User: The target is a periplasmic heavy metal sensor from Azospirillum, possibly just one domain of it: MTRTVQRRWPWYLLVASLAGNMLLGGVFAARFFHHPPPPGPEHAVRRFVERASEALPPADSEILRQAFEAERGTLARMGGNMEELQRRLRTAAAAKPFDAEALNQAFETARTTDMELRRQLDAKVIEVLGRMSEEGRRRLVELGPGRPGPRRQP

The starting design is a 67-residue minibinder: SYDTYEKFFFLYFLTRLYIFLKANNDDDDDDNDELIEKTKKAIIRDAEDLAEDPDNIFMVMYILSSL

Computed backbone of the complex, before any changes:
């Protein structure tokens, strides 16, 4: 009756849950993240295209591959922006004492910095999704880092 | 195995797919409704997986806020 936010409820619940666990998780991450630097963001986008191409019907794979090649420069810039944003968010989150305004400014700066780039990529991604078959879109939902289906860790 | 930025991009891509499916949803298309629900669940699951690492929480929040 009063609120028309039902299509956004799971996202807000997820965000609220993440915010509630943020402080605890930061301590554990510092202890467990002794890794070589991860591959750069452009490498990650290439890996995504490779994995999706292996799972998709051949015609859909070609659509995705052509879009990746056409947007290679834009995707590289998005990746760089994500990497910079991640560094700034980590710095803001580690501030002592915690400064909520610094974190909010990091978010707002990121939105302002990549607004045009994000608009271009959103439009291209939606165009690609519209050209794909329904089966291709279904396979993309099942693709990704998720855990195997029926058996979870005990 | 997926690296962290690969997971960020998958999450971003799923958010765009969700928006696409919602924008093109026909009330009589039960298959589309099912895919919308599956996409929502995949987004939540992948976001939770990323958020197990506290370094990723704010980036996950940023990506999800684009919805």
């Amino acid at each position: 009756m009063t609120r028309t936010v039902q299509r956004r409820w799971p996202w807000y619940l997820l965000v609220a849950s993440l915010a509630g666990n943020m402080l605890l998780g930061g301590v554990f991450a510092a202890r467990f993240f002794h890794h070589p630097p991860p591959p750069g963001p452009e490498h990650a986008v290439r890996r995504f295209v490779e994995r999706a191409s292996e799972a998709l019907p051949p015609a859909d794979s070609e659509i995705l591959r052509q879009a990746f090649e056409a947007e290679r420069g834009t995707l590289a810039r998005m990746g760089g922006n994500m990497e910079e944003l991640q560094r700034r968010l980590r710095t803001a989150a580690a501030a002592k004492p915690f400064d909520a305004e610094a974190l909010n400014q990091a978010f707002e700066t990121a939105r302002t910095t990549d607004m045009e780039l994000r608009r271009q990529l959103d439009a291209k991604v939606i165009e690609v999704l519209g050209r794909m078959s329904e089966e291709g879109r279904r396979r993309l939902v099942e693709l990704g880092p998720g855990r195997p289906g029926p058996r979870r860790q005990p | 195995s997926y690296d962290t930025y690969e997971k960020f991009f998958f999450l971003y891509f799923l958010t765009r797919l969700y928006i696409f499916l919602k924008a093109n949803n026909d009330d009589d298309d039960d298959d589309n409704d099912e895919l919308i629900e599956k996409t929502k669940k995949a987004i939540i699951r992948d976001a939770e997986d990323l958020a197990e690492d506290p370094d990723n929480i704010f980036m996950v929040m940023y990506i999800l806020s684009s919805l």

Where does it sit?

Advisor: Its first helix lies against the target's hydrophobic Phe48, Val125, Leu129 and Leu140, with charged Arg51 and Asp122 nearby. Its third helix reaches the target's Met82, Gln86 and Phe107. All structures and binding effects here are computed and would need confirming by experiment.

User: Each trial edits the binder and is compared with the baseline, the best design so far. Is it true that Ser1→Ala would leave binding unaffected?

Advisor: No, predicted binding drops. Ser1's backbone hydrogen-bonds to the target's Arg47 and Arg51, while alanine keeps only the Arg51 bond. Serine may help position the binder's tip.

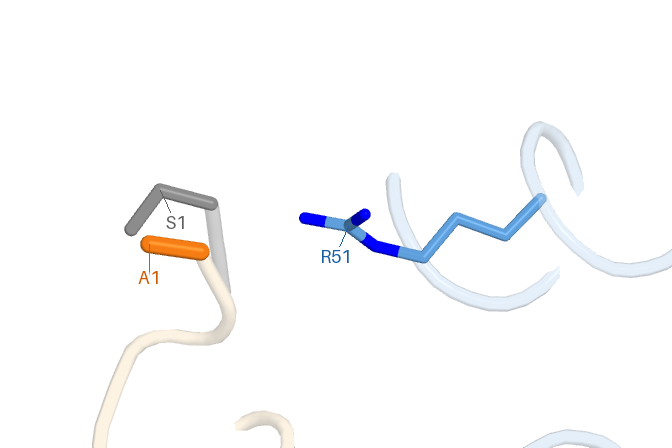
Ser1→Ala near target Arg51, with the old side chain gray, the new one orange and target residues blue. These views use one predicted model apiece and draw its polar contacts as dashes; the text counts only contacts that most of the models share.

User: Does the Met59→Glu variant bind more tightly than the baseline?

Advisor: Yes, it is predicted to, and it becomes the baseline. Met59 rests against the target's Met82, Leu85 and Gln86, whereas glutamate only grazes Val27. The binder shifts, bringing its Tyr12 against target Leu121 and its Tyr62 against target Leu23. The gain may come from this repositioning.

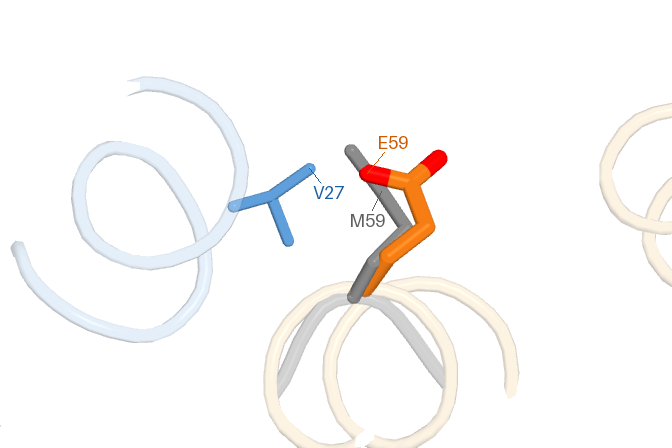
Met59→Glu near target Val27, with the old binder laid onto the new pose.

User: Characterise the combined effect of Tyr2→Phe, Glu6→Arg, Leu21→Val and Ala42→Gly.

Advisor: Very unfavourable: predicted binding suffers badly, and no reliable placement emerges. Glu6 forms salt bridges with the target's Arg47 and Arg51, which arginine would probably repel. Glycine may also loosen the binder's second helix, but no edit is isolated.

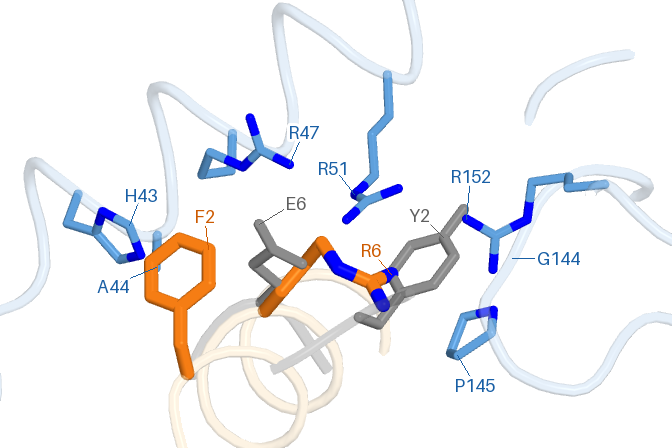
Tyr2→Phe and Glu6→Arg laid onto the earlier pose, near target Arg47, Arg51 and Pro145.

User: Claim: the Phe20→Tyr variant and the baseline bind about equally. True or false?

Advisor: True, as modelled, so the baseline stays. Both rings lie against the target's Leu129, Gly130 and Arg137, and tyrosine also reaches Ile126. The hydroxyl seems tolerated without adding much.

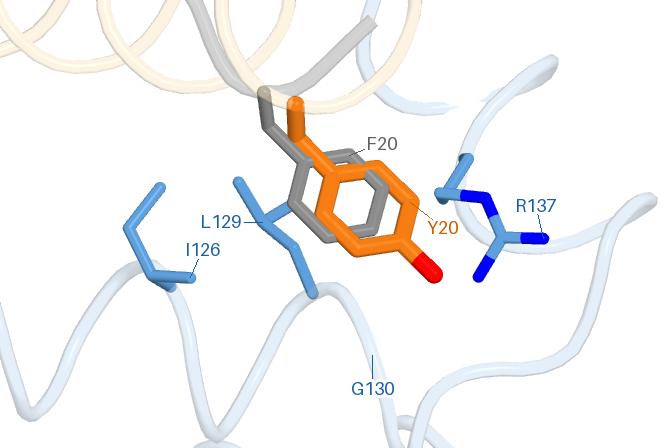
Phe20→Tyr beside target Ile126, Leu129, Gly130 and Arg137.

User: Would Tyr12→Lys hurt how this binder sticks?

Advisor: Yes, it's predicted to hurt badly. Tyr12 touches the target's Leu121 and hydrogen-bonds to Asp122. Lysine forms a salt bridge with Asp122 but loses Leu121 and sits near the target's positive Arg118, and the binder shifts. The bridge apparently cannot make up for the lost ring and nearby like charge.

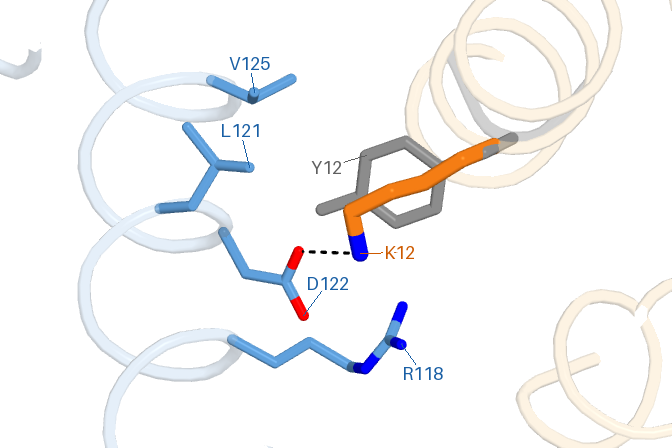
Tyr12→Lys among target Arg118, Leu121 and Asp122.

User: What happens when the binder carries Phe10→Gln?

Advisor: Predicted binding stays level, and the baseline stands. Phe10 contacts the target's Phe48, Leu143, Gly144 and Pro145. In a shifted pose, glutamine keeps Phe48 and hydrogen-bonds to Arg51 and the Gly144 backbone. These bonds may offset the lost packing.

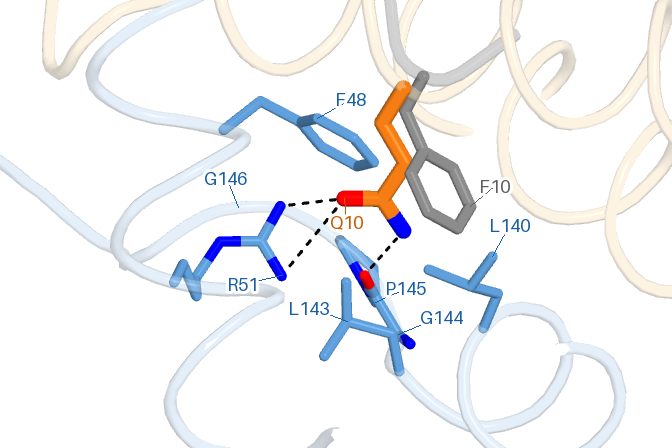
Phe10→Gln near target Phe48, Arg51 and Gly144.

User: Would Tyr2→Gln, Leu14→Trp, Asp46→Met and Tyr62→Glu together leave binding unaffected?

Advisor: No, binding is expected to drop. Position 2 trades the target's Arg51, Gly144 and Pro145 for Pro39. Position 62 loses its packing on target Leu23 and hydrogen bonds to Asp114 and Arg118. Trp14 gains a hydrogen bond to target Leu140's backbone, and Met46 keeps target Pro145. Losing both tyrosines may outweigh that gain.

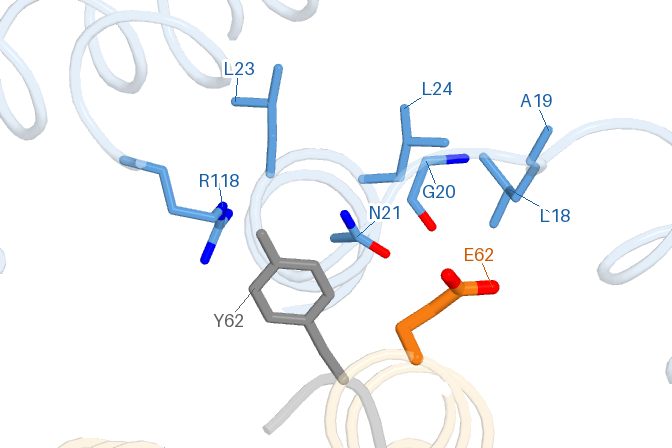
Tyr62→Glu near target Leu23, Leu24 and Arg118.

User: Does a variant with Tyr2→Trp, Arg16→Met, Asp46→Thr and Tyr62→Glu bind more tightly?

Advisor: No, about as tightly in the predictions, so it isn't kept. Trp2 retains tyrosine's contacts and adds the target's Phe48. Met16 replaces a salt bridge to target Asp122 with packing, Thr46 leaves target Pro145, and Glu62 touches only target Leu24. Gains and losses may cancel.

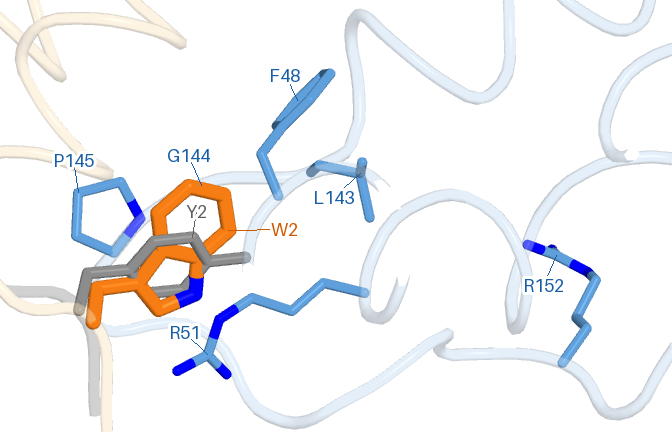
Tyr2→Trp beside target Phe48, Arg51, Gly144 and Pro145.

User: Characterise the effect of Tyr2→Gln, Glu6→Gln and Phe10→Val.

Advisor: Strongly unfavourable for predicted binding. Gln2 again moves to the target's Pro39, neutral Gln6 loses the salt bridges to Arg47 and Arg51, and the smaller Val10 keeps only Phe48. Together they probably release the target's arginines and its loop around Pro145.

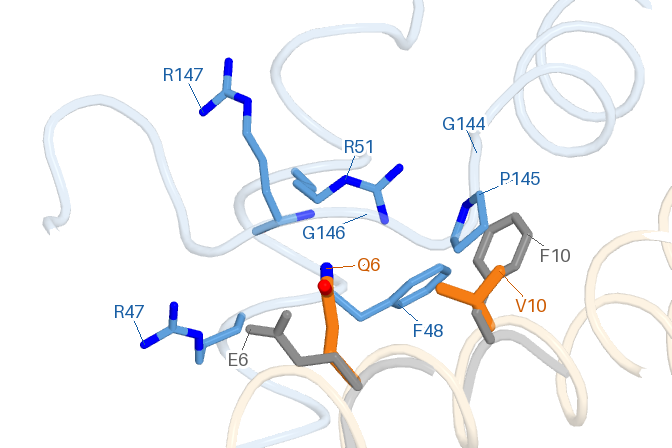
Phe10→Val and Glu6→Gln near target Arg47, Phe48, Arg51 and Pro145.

User: Claim: the Arg16→His variant and the baseline bind about equally. True or false?

Advisor: False; the variant is predicted to bind worse. Histidine still touches the target's Val125, but the salt bridge to Asp122 becomes a hydrogen bond. Shorter and mostly uncharged, it is probably a poorer partner for that aspartate.

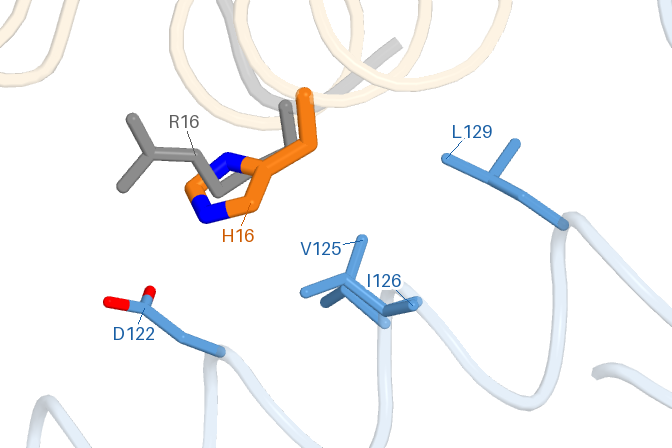
Arg16→His beside target Asp122 and Val125.

User: Would Tyr2→Trp, Phe13→Met, Lys38→Arg and Phe58→Asp hurt?

Advisor: No, they're predicted to help, and all four enter the baseline. Trp2 covers the target's Arg51, Gly144 and Pro145, as tyrosine does. Met13 keeps target Phe48 and Leu140 but loses Val125 and Leu129. Arg38 sits near the target's like-charged Arg138, and Asp58 loosens the contact with target Gly26. These contacts don't explain the gain, though tryptophan's broader ring may contribute.

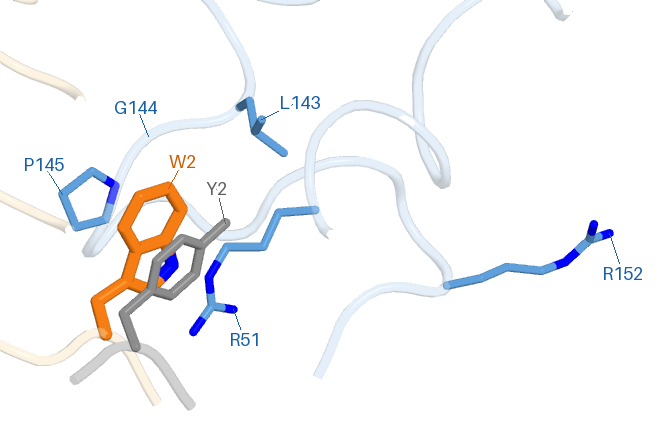
Tyr2→Trp near target Arg51, Gly144 and Pro145.

User: What happens with Ser1→Leu, Phe8→Asn, Glu59→Ala and Ile63→Arg?

Advisor: Predicted binding deteriorates sharply. Leu1 keeps the backbone bond to target Arg51, position 59 loses its faint touch on target Val27, and positions 8 and 63 have no lasting target contact before or after. The binder shifts, and its Met13 leaves target Leu140. Replacing two hydrophobic residues might disturb the binder's own fold.

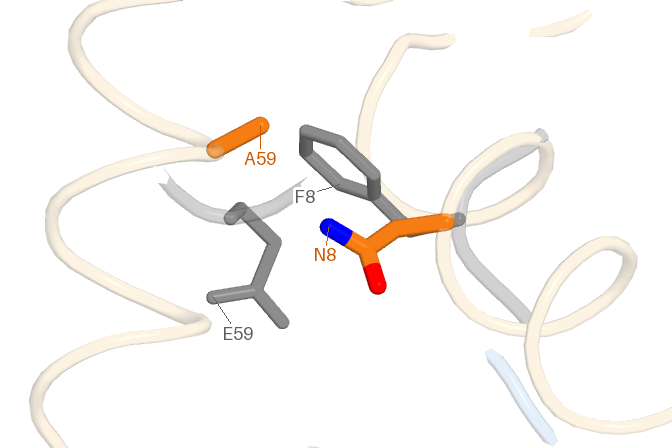
Glu59→Ala and Phe8→Asn, with the old binder laid onto the new pose and no target residue close enough to draw.

User: Is it true that Ser1→Trp, Leu21→Val and Asp58→Tyr would leave binding unaffected?

Advisor: No, predicted binding falls steeply, with no dependable pose. In the baseline, Ser1 bonds to the target's Arg51, while Leu21 and Asp58 only brush its Arg137 and Gly26. Leu21→Val also features in the earlier loss of a pose, and valine suits helices less than leucine, but that is only a suspicion.

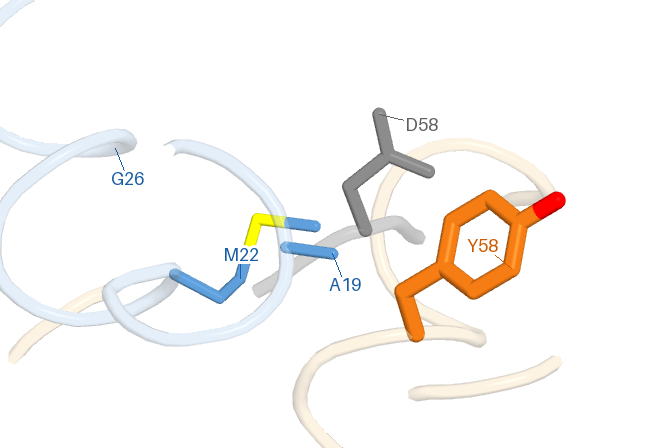
Asp58→Tyr near target Ala19, Met22 and Gly26.

User: Does the variant with Phe10→Met, Phe20→Gln and Asp31→Tyr bind more tightly?

Advisor: No, far less tightly as modelled. Met10 keeps the target's Phe48 and Leu143 but loses Gly144 and Pro145. Gln20 swaps the ring's contacts with target Gly130 and Arg137 for Leu129 and a hydrogen bond to Ile126's backbone. Tyr31 removes a like charge near target Glu134 and bonds to Arg138, which seemingly cannot compensate for the other changes.

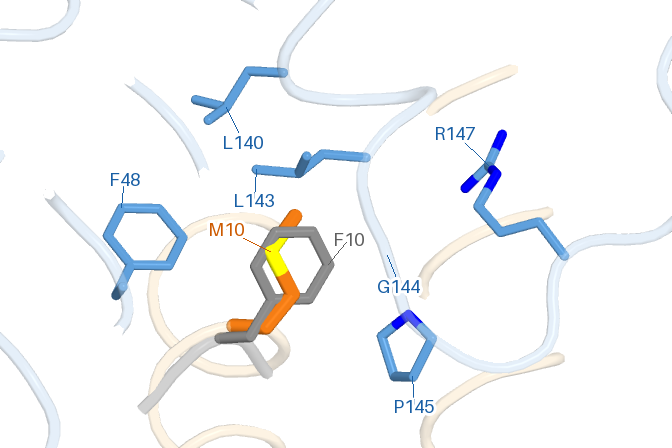
Phe10→Met near target Phe48, Leu143, Gly144 and Pro145.

User: Characterise the effect of Tyr5→Ala, Arg16→Leu and Leu21→Arg.

Advisor: Very unfavourable: predicted binding suffers heavily, and the placement becomes uncertain. The edits remove a ring touching the target's Pro38, rule out position 16's salt bridge to Asp122, and put a positive charge near Arg137. Any of these could contribute.

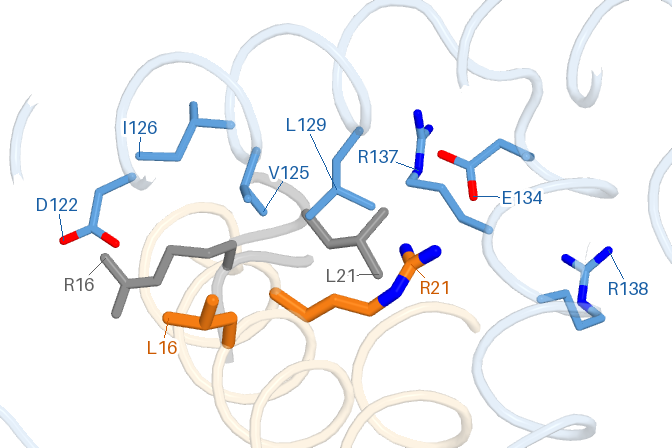
Arg16→Leu and Leu21→Arg near target Asp122, Val125 and Arg137.

User: Claim: with Arg16→Met alone, the variant and the baseline bind about equally. True or false?

Advisor: False; predicted binding is worse. Methionine lies against the target's Asp122, Val125 and Ile126 but cannot form the salt bridge, and the binder shifts. As with histidine, the missing charge probably matters. In the earlier level trial containing Met16, other edits may have masked the cost.

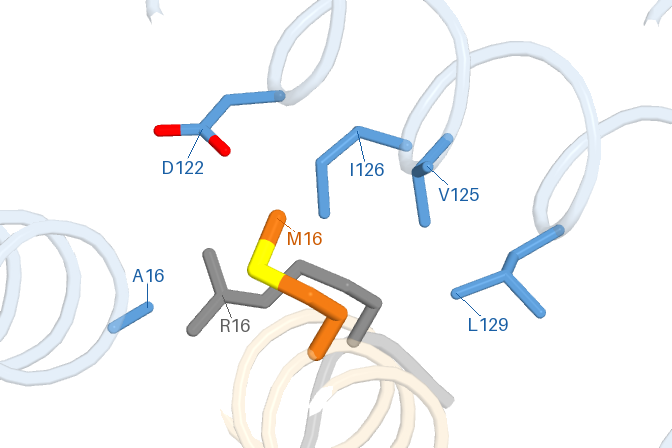
Arg16→Met beside target Asp122, Val125 and Ile126.

User: Would Phe20→Asp hurt?

Advisor: Yes, it's predicted to hurt greatly. The ring covers the target's Ile126, Gly130 and Arg137, while aspartate holds no lasting contact, even with that arginine. Since tyrosine is tolerated, this patch appears to want a broad, largely nonpolar side chain.

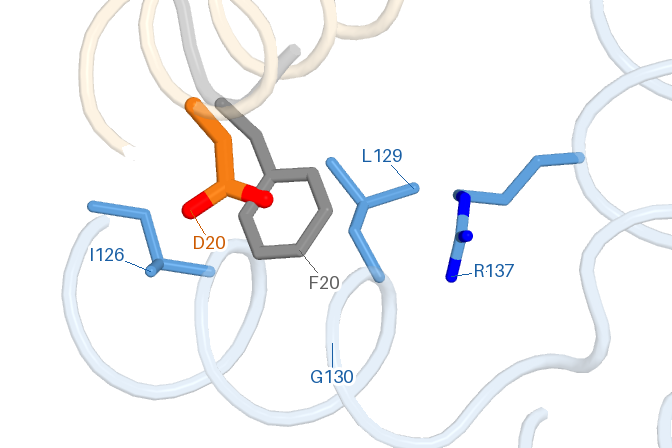
Phe20→Asp near target Ile126, Gly130 and Arg137.

User: What happens with Tyr5→Asp, Phe10→Tyr and Asp33→Gln?

Advisor: Predicted binding improves, and all three join the baseline. Asp5 trades contact with the target's Pro38 for a salt bridge to Arg31. Tyr10 keeps target Phe48, Gly144 and Pro145 and adds hydrogen bonds to the backbone of Leu140, Val141 and Gly144. Position 33 has no lasting target contact either way. The new polar pairings plausibly help, though none is tested alone.

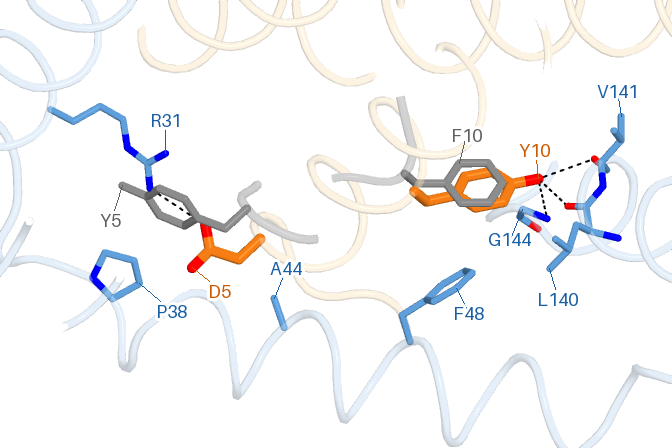
Phe10→Tyr and Tyr5→Asp near target Arg31, Phe48, Leu140, Val141 and Gly144.

User: Which design is best overall?

Advisor: That one, which is predicted to bind far better than the start. It carries Tyr2→Trp, Tyr5→Asp, Phe10→Tyr, Phe13→Met, Asp33→Gln, Lys38→Arg, Phe58→Asp and Met59→Glu.

Its sequence is: SWDTDEKFFYLYMLTRLYIFLKANNDDDDDDNQELIERTKKAIIRDAEDLAEDPDNIDEVMYILSSL

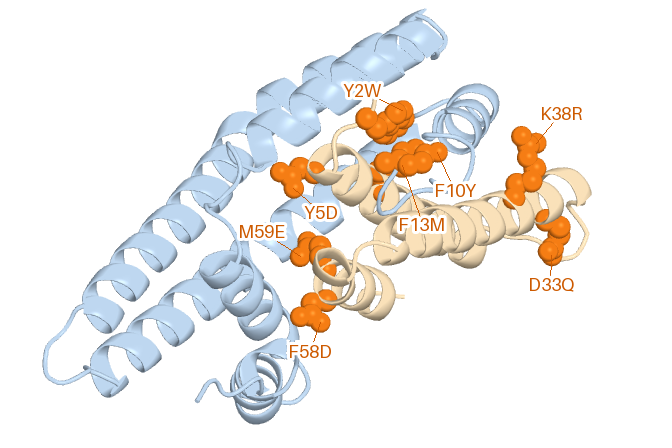
The final complex, with the target pale blue, the binder pale orange and side chains that differ from the start as orange spheres.

User: What does this target want from a binder?

Advisor: The predictions favour an interface carried mainly by the binder's tip and first helix. Single edits support tyrosine at 12 against target Leu121 and Asp122, arginine at 16 to pair with Asp122, and an aromatic ring at 20 over Gly130 and Arg137. They also favour serine over alanine at 1, and glutamate over methionine at 59.

Combined edits suggest, less firmly, tryptophan at 2 and tyrosine at 10 against the target's Pro145 loop, with acidic residues at 5 and 6 facing its Arg31, Arg47 and Arg51. In the best design, the binder's Phe9 and Met13 supply hydrophobic contact with target Phe48.

The predictions argue against lysine at 12, aspartate at 20 and losing the charge at 16. Replacing Glu6 or Leu21 also looks risky, although both change only alongside other edits.